# Fitting a minibinder to a SPOR domain

An arginine on one strand of the target placed a positive charge among the hydrophobic side chains of the binding site. That target was a SPOR domain-containing protein from an unclassified Azospirillum, and the binder was a helical protein of 87 residues. All structures and changes in binding described here came from computation, and none was checked by measurement.

Target sequence: RAAPAATPAPTPAVVGGSGGWRVQLASVRSEGEAAAEWRRLAGRHSDALGGLSMHVAKVDLGPKGVFYRVQGAGADEARAKSVCAQLRAQNVGCVVVRP

Starting binder: SEYERVLKKVKKYLKQKKFTEAFKHTLAHGYQEFRQDLMEMIEKEAVKHGDYKLAARTLKTLIEAVPSKAKKYKAKLKKVKKLLAAQ

A model of the two together, with the target as the first chain:
């Protein structure tokens, strides 16, 4: 009996990003859309986003309603800046998010 | 808030007719939940003032970023490309 407590299946939502740097890529209206958008972006921009984990943050923006922010997590500062520079060169919005 | 700061800067660039600067600032600093609104604002002002090249760039960005409204943006892009060719 060496197995640790429950090993949940991998989920589209990353459990607690590293607390490190993130890149914010998109904002959508549901968790399902967030997972789909991450797959689309990570597939389309695999060079930039490869190795980053999906992180989805739910935010209430008052009059604009509730959004699900699609972020790539697990970067250090240099990686996050490089990812966003690559995406912005392709006219894809990308905001570097501090831990 | 970051949105309010980005919005203020984008509006300042638009008043100065610095459409490319507004576009670039939005890509680098605009949170995604407001980026669509900011890009639509930039496109409208660029068209109003005859910067059809920047308007087209902005519409191409919107087509990729907002698939649910891509048909609308493609129609606008077709019109803007005709205006650009006639310039």
């Amino acid at each position: 009996r060496a197995a640790p407590a429950a090993t949940p299946a991998p989920t589209p939502a990353v459990v607690g990003g590293s607390g490190g740097w993130r890149v914010q890529l998109a904002s959508v209206r549901s968790e399902g859309e967030a997972a789909a958008e991450w797959r689309r972006l990570a597939g389309r921009h695999s060079d930039a986003l490869g190795g980053l984990s999906m992180h989805v943050a739910k935010v209430d923006l008052g009059p604009k309603g509730v959004f699900y922010r699609v972020q790539g997590a697990g970067a250090d500062e240099a990686r996050a800046k490089s990812v966003c520079a690559q995406l912005r060169a392709q006219n894809v919005g990308c905001v570097v998010v501090r831990p | 808030s970051e949105y309010e700061r980005v919005l203020k800067k984008v509006k300042k660039y638009l008043k100065q007719k610095k459409f490319t600067e507004a576009f670039k600032h939005t890509l680098a600093h605009g949170y995604q939940e407001f980026r669509q609104d900011l890009m639509e604002m930039i496109e409208k002002e660029a068209v109003k003032h005859g910067d059809y090249k920047l308007a087209a760039r902005t519409l191409k960005t919107l087509i990729e970023a907002v698939p649910s409204k891509a048909k609308k943006y493609k129609a606008k892009l077709k019109k803007v490309k005709k205006l650009l060719a006639a310039q």

The arginine was the target's R69. Each step edited the best design so far, called the parent.

## 1. Y31I, E33D and R57L

The binder's loop residue Y31 rested on target R69 and V95. Its E33, in helix 3, formed a salt bridge with target R69, hydrogen-bonded to S27 and lay against L61 and F67. Its R57, in helix 4, hydrogen-bonded to target N91.

The binder bearing all three edits was predicted to stick far worse than the parent, and no reliable pose emerged. Aspartate may have been too short for the salt bridge, and leucine's side chain cannot hydrogen-bond, but the causes could not be separated.

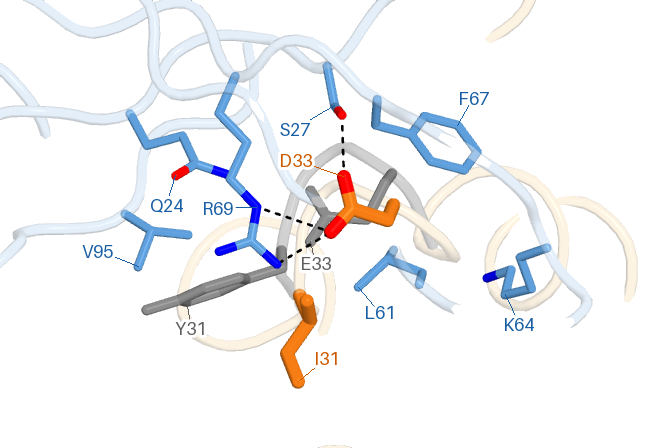
E33D and Y31I near target S27, R69 and V95, with old side chains gray, new ones orange and target residues blue. In every panel, a dashed line is a polar contact in that particular model; only those that persist from model to model count as bonds in the text.

## 2. F34Y

Binder F34, in helix 3, leaned on target K64. Here F34Y kept predicted binding about steady, and the parent was retained. The tyrosine found no lasting contact, while binder E33 gained a backbone hydrogen bond to target K64 and binder Q32 lost target Q24. These shifts may have offset each other.

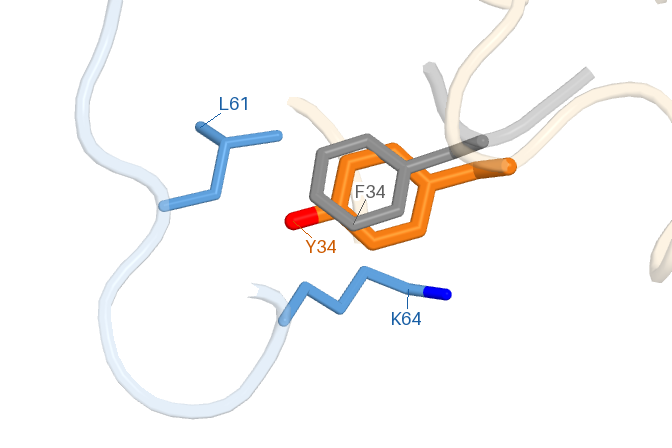
F34Y beside target L61 and K64.

## 3. L27P and E33W

Binder L27, in helix 2, lay against target N91 and G93 and shared a backbone hydrogen bond with C94. Binder E33 paired with target R69.

Together the edits were expected to lower affinity sharply, and the complex could not be modelled with confidence. Proline tends to distort helices and tryptophan lacks a negative charge, so either could have been responsible.

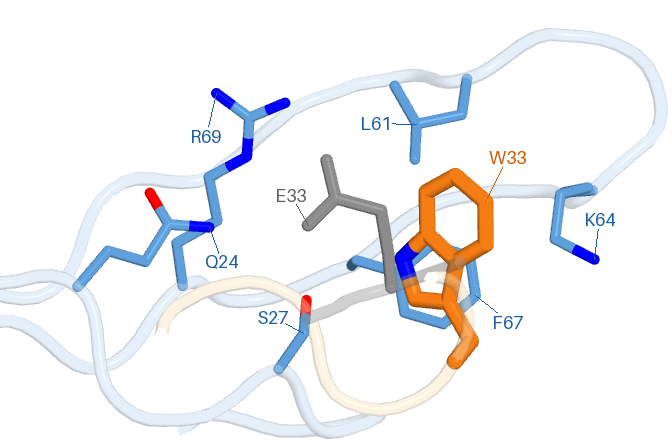
E33W laid onto the parent's pose, near target S27, F67 and R69.

## 4. R57S

Binder R57 hydrogen-bonded to target N91. Introduced into the parent, R57S produced a loss in predicted binding. Serine only grazed that asparagine, probably for lack of reach. Binder Q32 also lost target Q24, and new hydrogen bonds from binder E33 and T61 apparently did not compensate.

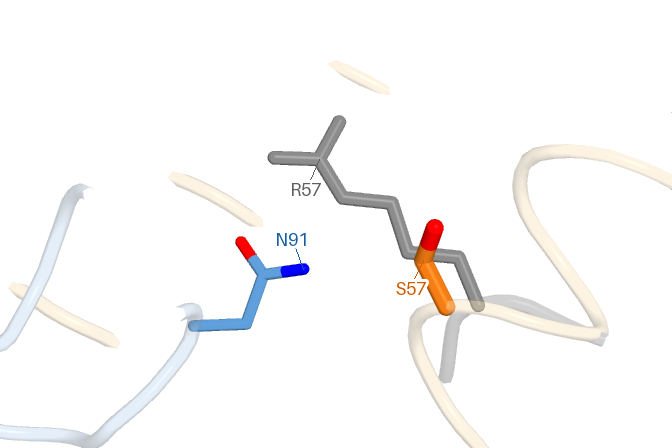
R57S beside target N91.

## 5. Y31M and D37E

Binder Y31 sat on target R69 and V95, while binder D37, in helix 3, only brushed target K64. The binder bearing both edits far outperformed the parent in predicted binding and became the new parent.

M31 lightly touched target L61 and R69, and E37 still only brushed target K64. However, binder Q32 and R35 gained hydrogen bonds to the backbone of target A26 and L25, respectively, while giving up some packing. Helix 3 may have settled better against that strand, though neither edit could be credited alone.

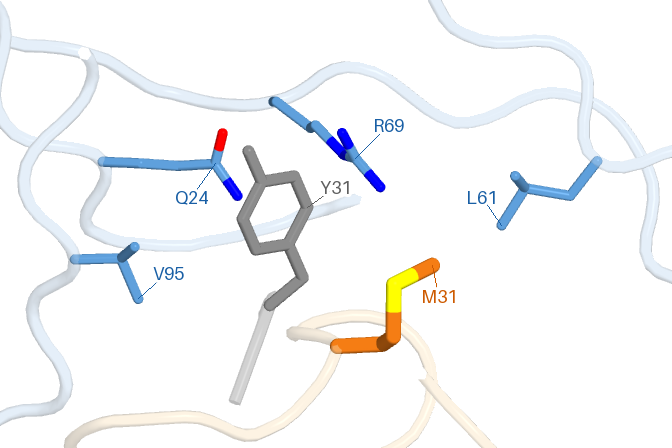
Y31M among target Q24, L61, R69 and V95.

## 6. K9I, F34K and I42V

Binder K9 in helix 1 and I42 in helix 3 had no regular target partners, whereas F34 lay against target K64. The binder with these edits was predicted to hold the target far more weakly than the parent.

I9 and V42 stayed out of contact, but K34 put a positive charge beside target K64, and hydrogen bonds to target Q24 and L25 disappeared. Repulsion was a plausible cause, although the other edits may have affected the fold.

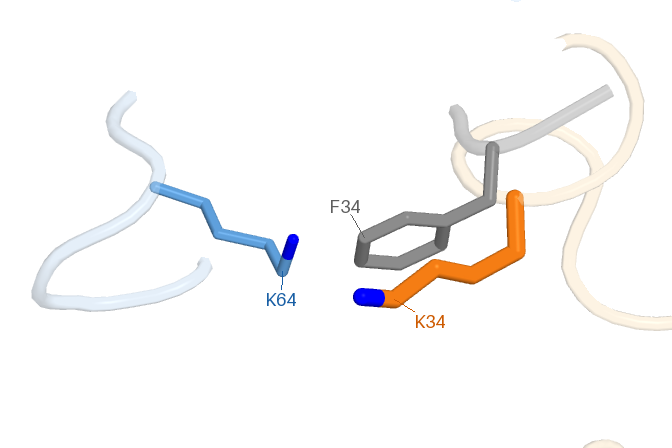
F34K beside target K64.

## 7. L27A, E33I and F34M

Binder L27 covered target N91, V92 and G93, binder E33 bridged to target R69, and binder F34 met target K64. Here the edits greatly lowered predicted binding, leaving no dependable pose. Alanine offered less packing surface and isoleucine no charge, which may both have mattered.

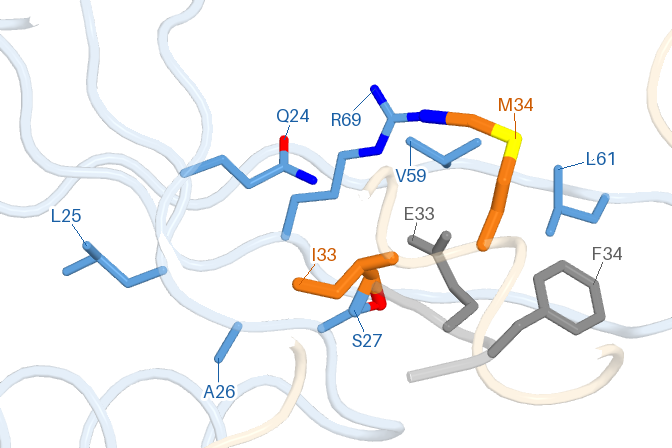
E33I and F34M near target S27, L61 and R69.

## 8. E64D

Binder E64, in helix 4, formed salt bridges with R40 and R44 on a target helix. E64D was expected to raise affinity, and it was carried forward. Aspartate kept the negative charge but bridged only to target R44 in this model. The contacts did not explain the gain, though a shorter side chain may give up less freedom on binding.

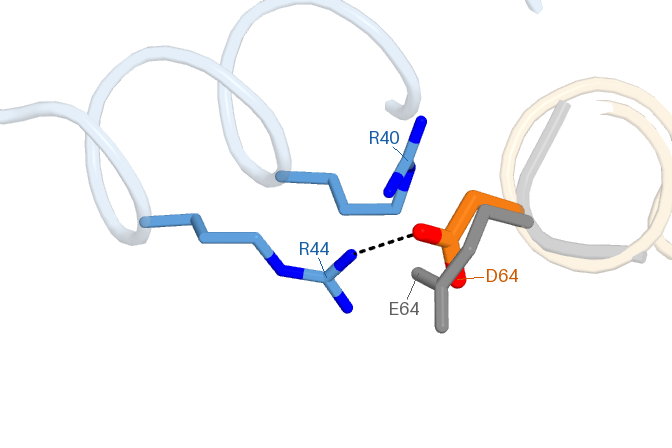
E64D facing target R40 and R44.

## 9. D64P

Binder D64 paired with target R44. Introduced into the parent, D64P produced a large loss in predicted binding. Proline barely reached target R40, and the salt bridge was gone. Further away, binder G30 and Q32 lost hydrogen bonds to target Q24 and A26. Both the missing charge and a strained helix probably contributed.

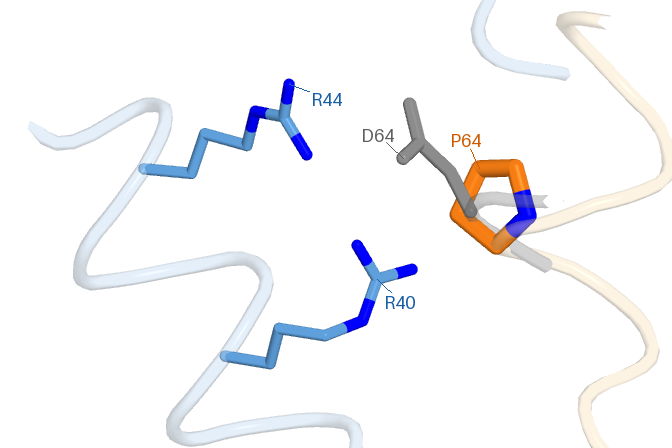
D64P facing target R40 and R44.

## 10. F34Y

Binder F34 still rested on target K64 in the current parent. The binder bearing F34Y performed much like the parent in the predictions and was not kept. Tyrosine packed against the same lysine, suggesting that the ring made the contact and the hydroxyl added little.

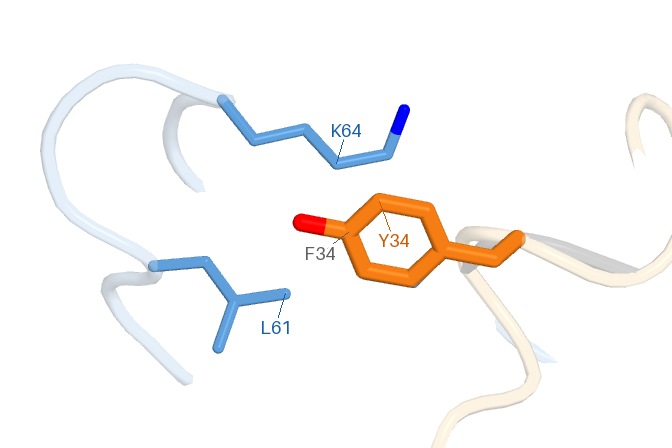
F34Y next to target L61 and K64.

## 11. A28F, E33L and F34W

Binder A28, in helix 2, touched target R88. Binder E33 engaged target S27 and R69, and binder F34 met target K64. The binder carrying these edits was predicted to stick far worse than the parent, and its placement was uncertain. Larger rings may have crowded the interface, while leucine could not replace the salt bridge.

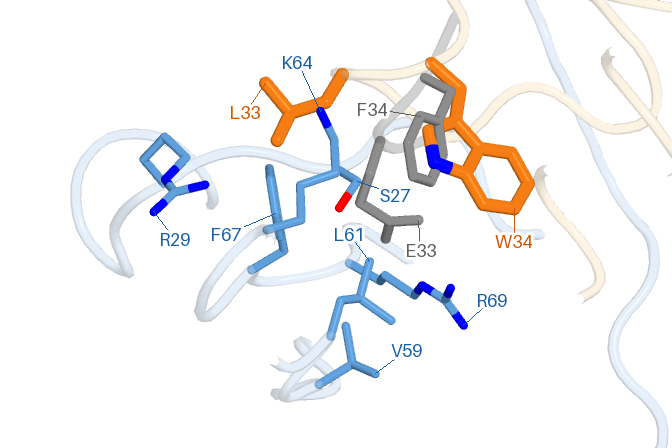
E33L and F34W laid onto the parent's pose, near target S27, K64 and R69.

## 12. F34Y and T61S

Binder F34 lay on target K64, and binder T61, in helix 4, skimmed target N91. Here the pair lowered predicted binding.

Y34 kept the lysine contact, and S61 packed against target N91 and hydrogen-bonded to its backbone. Since F34Y alone had been neutral in this parent, T61S was the likelier cause, despite its new bond. Losing threonine's methyl group may have loosened local packing.

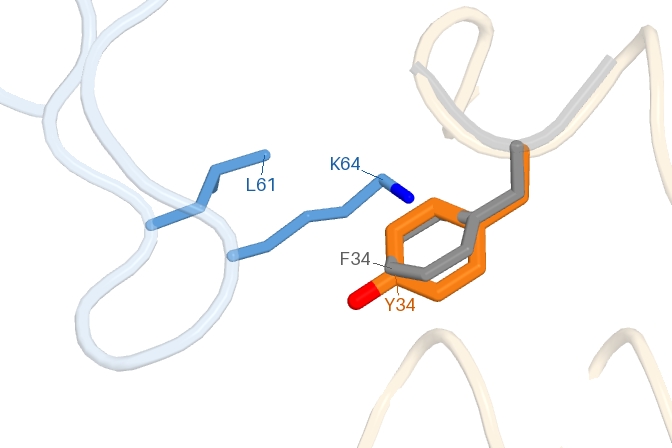
F34Y alongside target L61 and K64.

## 13. T58V

Binder T58, in helix 4, had no persistent contact with the target. T58V was expected to lower affinity greatly. Valine stayed out of contact too, yet binder G30 and Q32 lost hydrogen bonds to target Q24 and A26, and binder M31 left target L61. The threonine hydroxyl may have helped organize the binder, an indirect effect that the contacts could not establish.

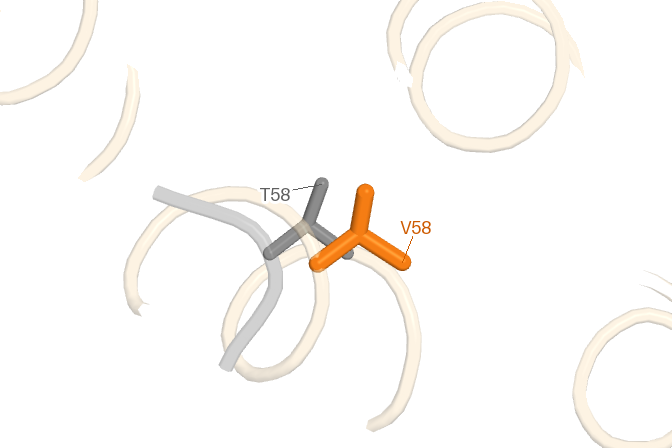
T58V, with no target residue close enough to be drawn.

## 14. K60P and T61S

Binder K60, in helix 4, had no regular target partner, and binder T61 just reached target N91. Introduced into the parent, the pair produced a steep loss in predicted binding. P60 made no lasting contact, while S61 again hydrogen-bonded to the backbone of target N91. Proline may have disrupted the helix, adding to the suspected cost of serine.

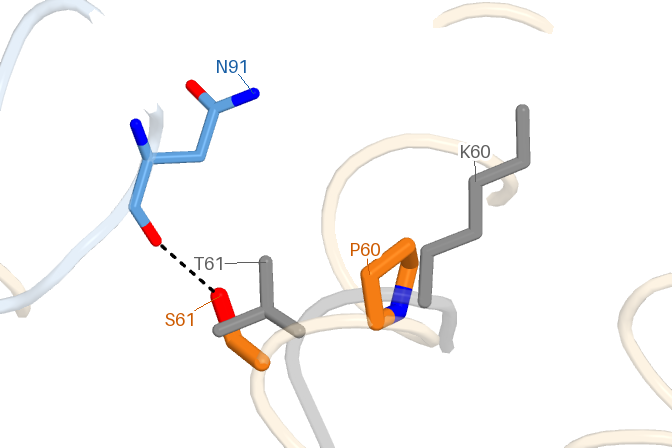
T61S and K60P near target N91.

## 15. F23W and A28V

In helix 2, binder F23 packed against target N91 and binder A28 against target R88. The binder bearing both edits fell far below the parent in predicted binding, with no trustworthy pose. Both replacements were bulkier, so one or both may have pushed this helix off the target.

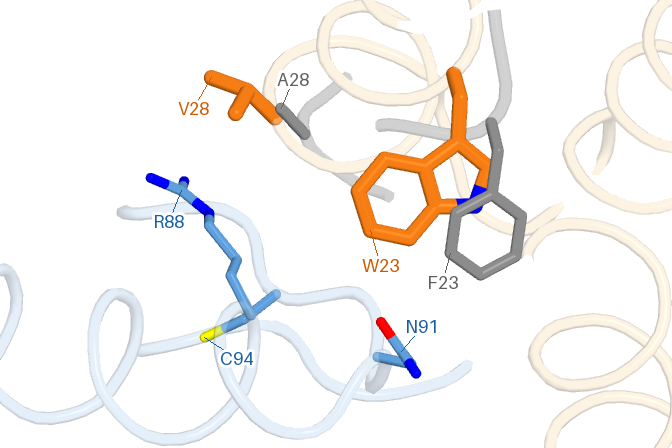
A28V and F23W near target R88, N91 and C94.

## 16. E33R and D64G

Binder E33 and D64 formed salt bridges with target R69 and R44, respectively. The binder with both edits was predicted to attach far more weakly than the parent, and no convincing complex was found. Both acids were gone, and the new arginine would probably have repelled target R69.

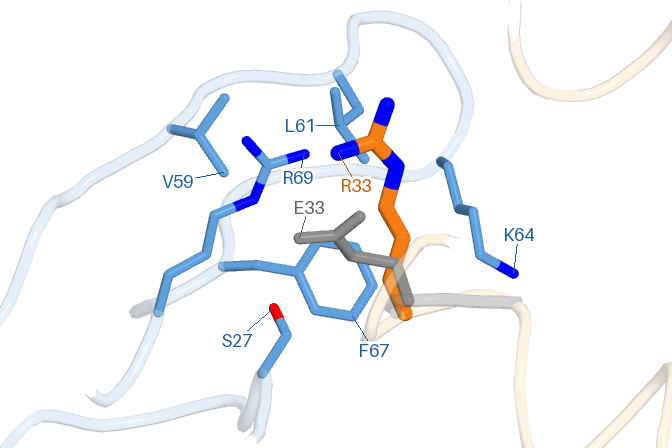
E33R laid onto the parent's pose, near target S27, F67 and R69.

## 17. Q32Y

Binder Q32, in helix 3, hydrogen-bonded to the side chain of target Q24 and the backbone of Q24 and A26. Here Q32Y sharply lowered predicted binding.

Tyrosine lay against target A26 and S27 without those bonds, and binder G30 and R35 also lost their bonds to the strand. Glutamine's amide has both a donor and an acceptor, which probably suited the exposed backbone better than a ring did.

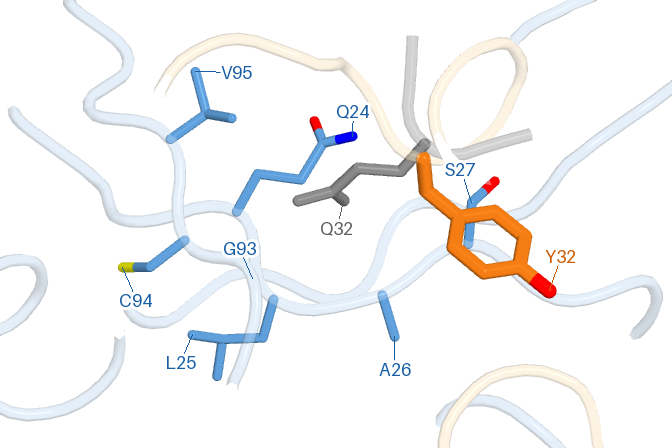
Q32Y along target Q24, L25, A26 and S27.

## 18. R5I, M31P and F34Y

Binder R5, in helix 1, had no steady partner on the target. Binder M31 rested on target L61, and binder F34 on target K64. Together the edits were expected to raise affinity, and all three were kept.

I5 stayed out of contact, P31 grazed target R69, and Y34 kept target K64. Binder Q32 gained packing on target V95, while binder G30 lost its bond to target Q24. Proline may have stiffened the loop favorably, but its contribution was not isolated.

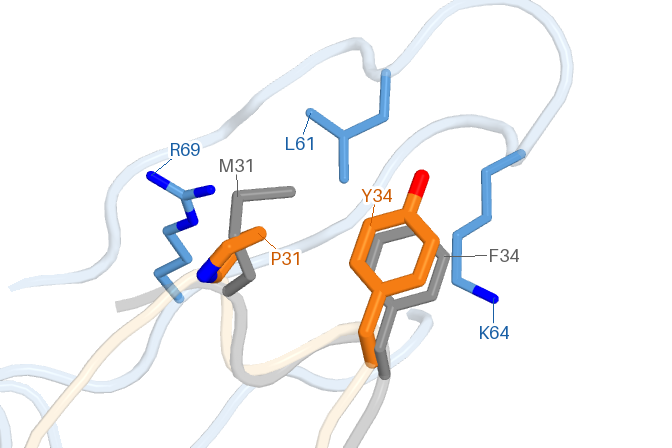
F34Y and M31P near target L61, K64 and R69.

## The resulting design

The design from step 18 was the best overall, with a confidently modelled interface and far better predicted binding than the start. It differed from the start by R5I, Y31P, F34Y, D37E and E64D.

Final binder: SEYEIVLKKVKKYLKQKKFTEAFKHTLAHGPQEYRQELMEMIEKEAVKHGDYKLAARTLKTLIDAVPSKAKKYKAKLKKVKKLLAAQ

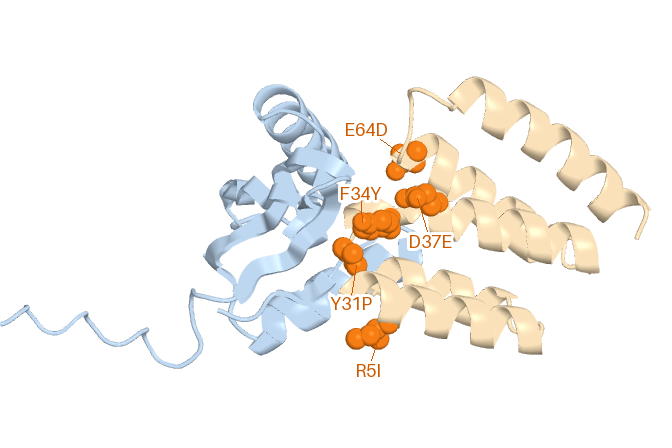
The final complex, with the target pale blue, the binder pale orange and side chains that differ from the start as orange spheres.

## What the target wants from a binder

The predictions favored acids facing the target's positive charges. In the final model, binder E33 paired with target R69, E37 with target K64, and D64 with target R40 and R44. Aspartate beat glutamate at binder position 64. Every variant replacing E33 fared far worse, although each also carried other edits.

They also favored glutamine at binder position 32 for bonding to the target strand at Q24 and A26, a long arginine at 57 for reaching target N91, and phenylalanine or tyrosine at 34. Binder F23, L27 and the small A28 supplied packing around target R88 to G93. Methionine and proline at binder position 31 each appeared in an improved design.

The predictions argued against positive charge at binder positions 33 and 34, extra bulk at 23 and 28, proline within helices, and replacing T58 or T61, though much of this evidence came from combined edits.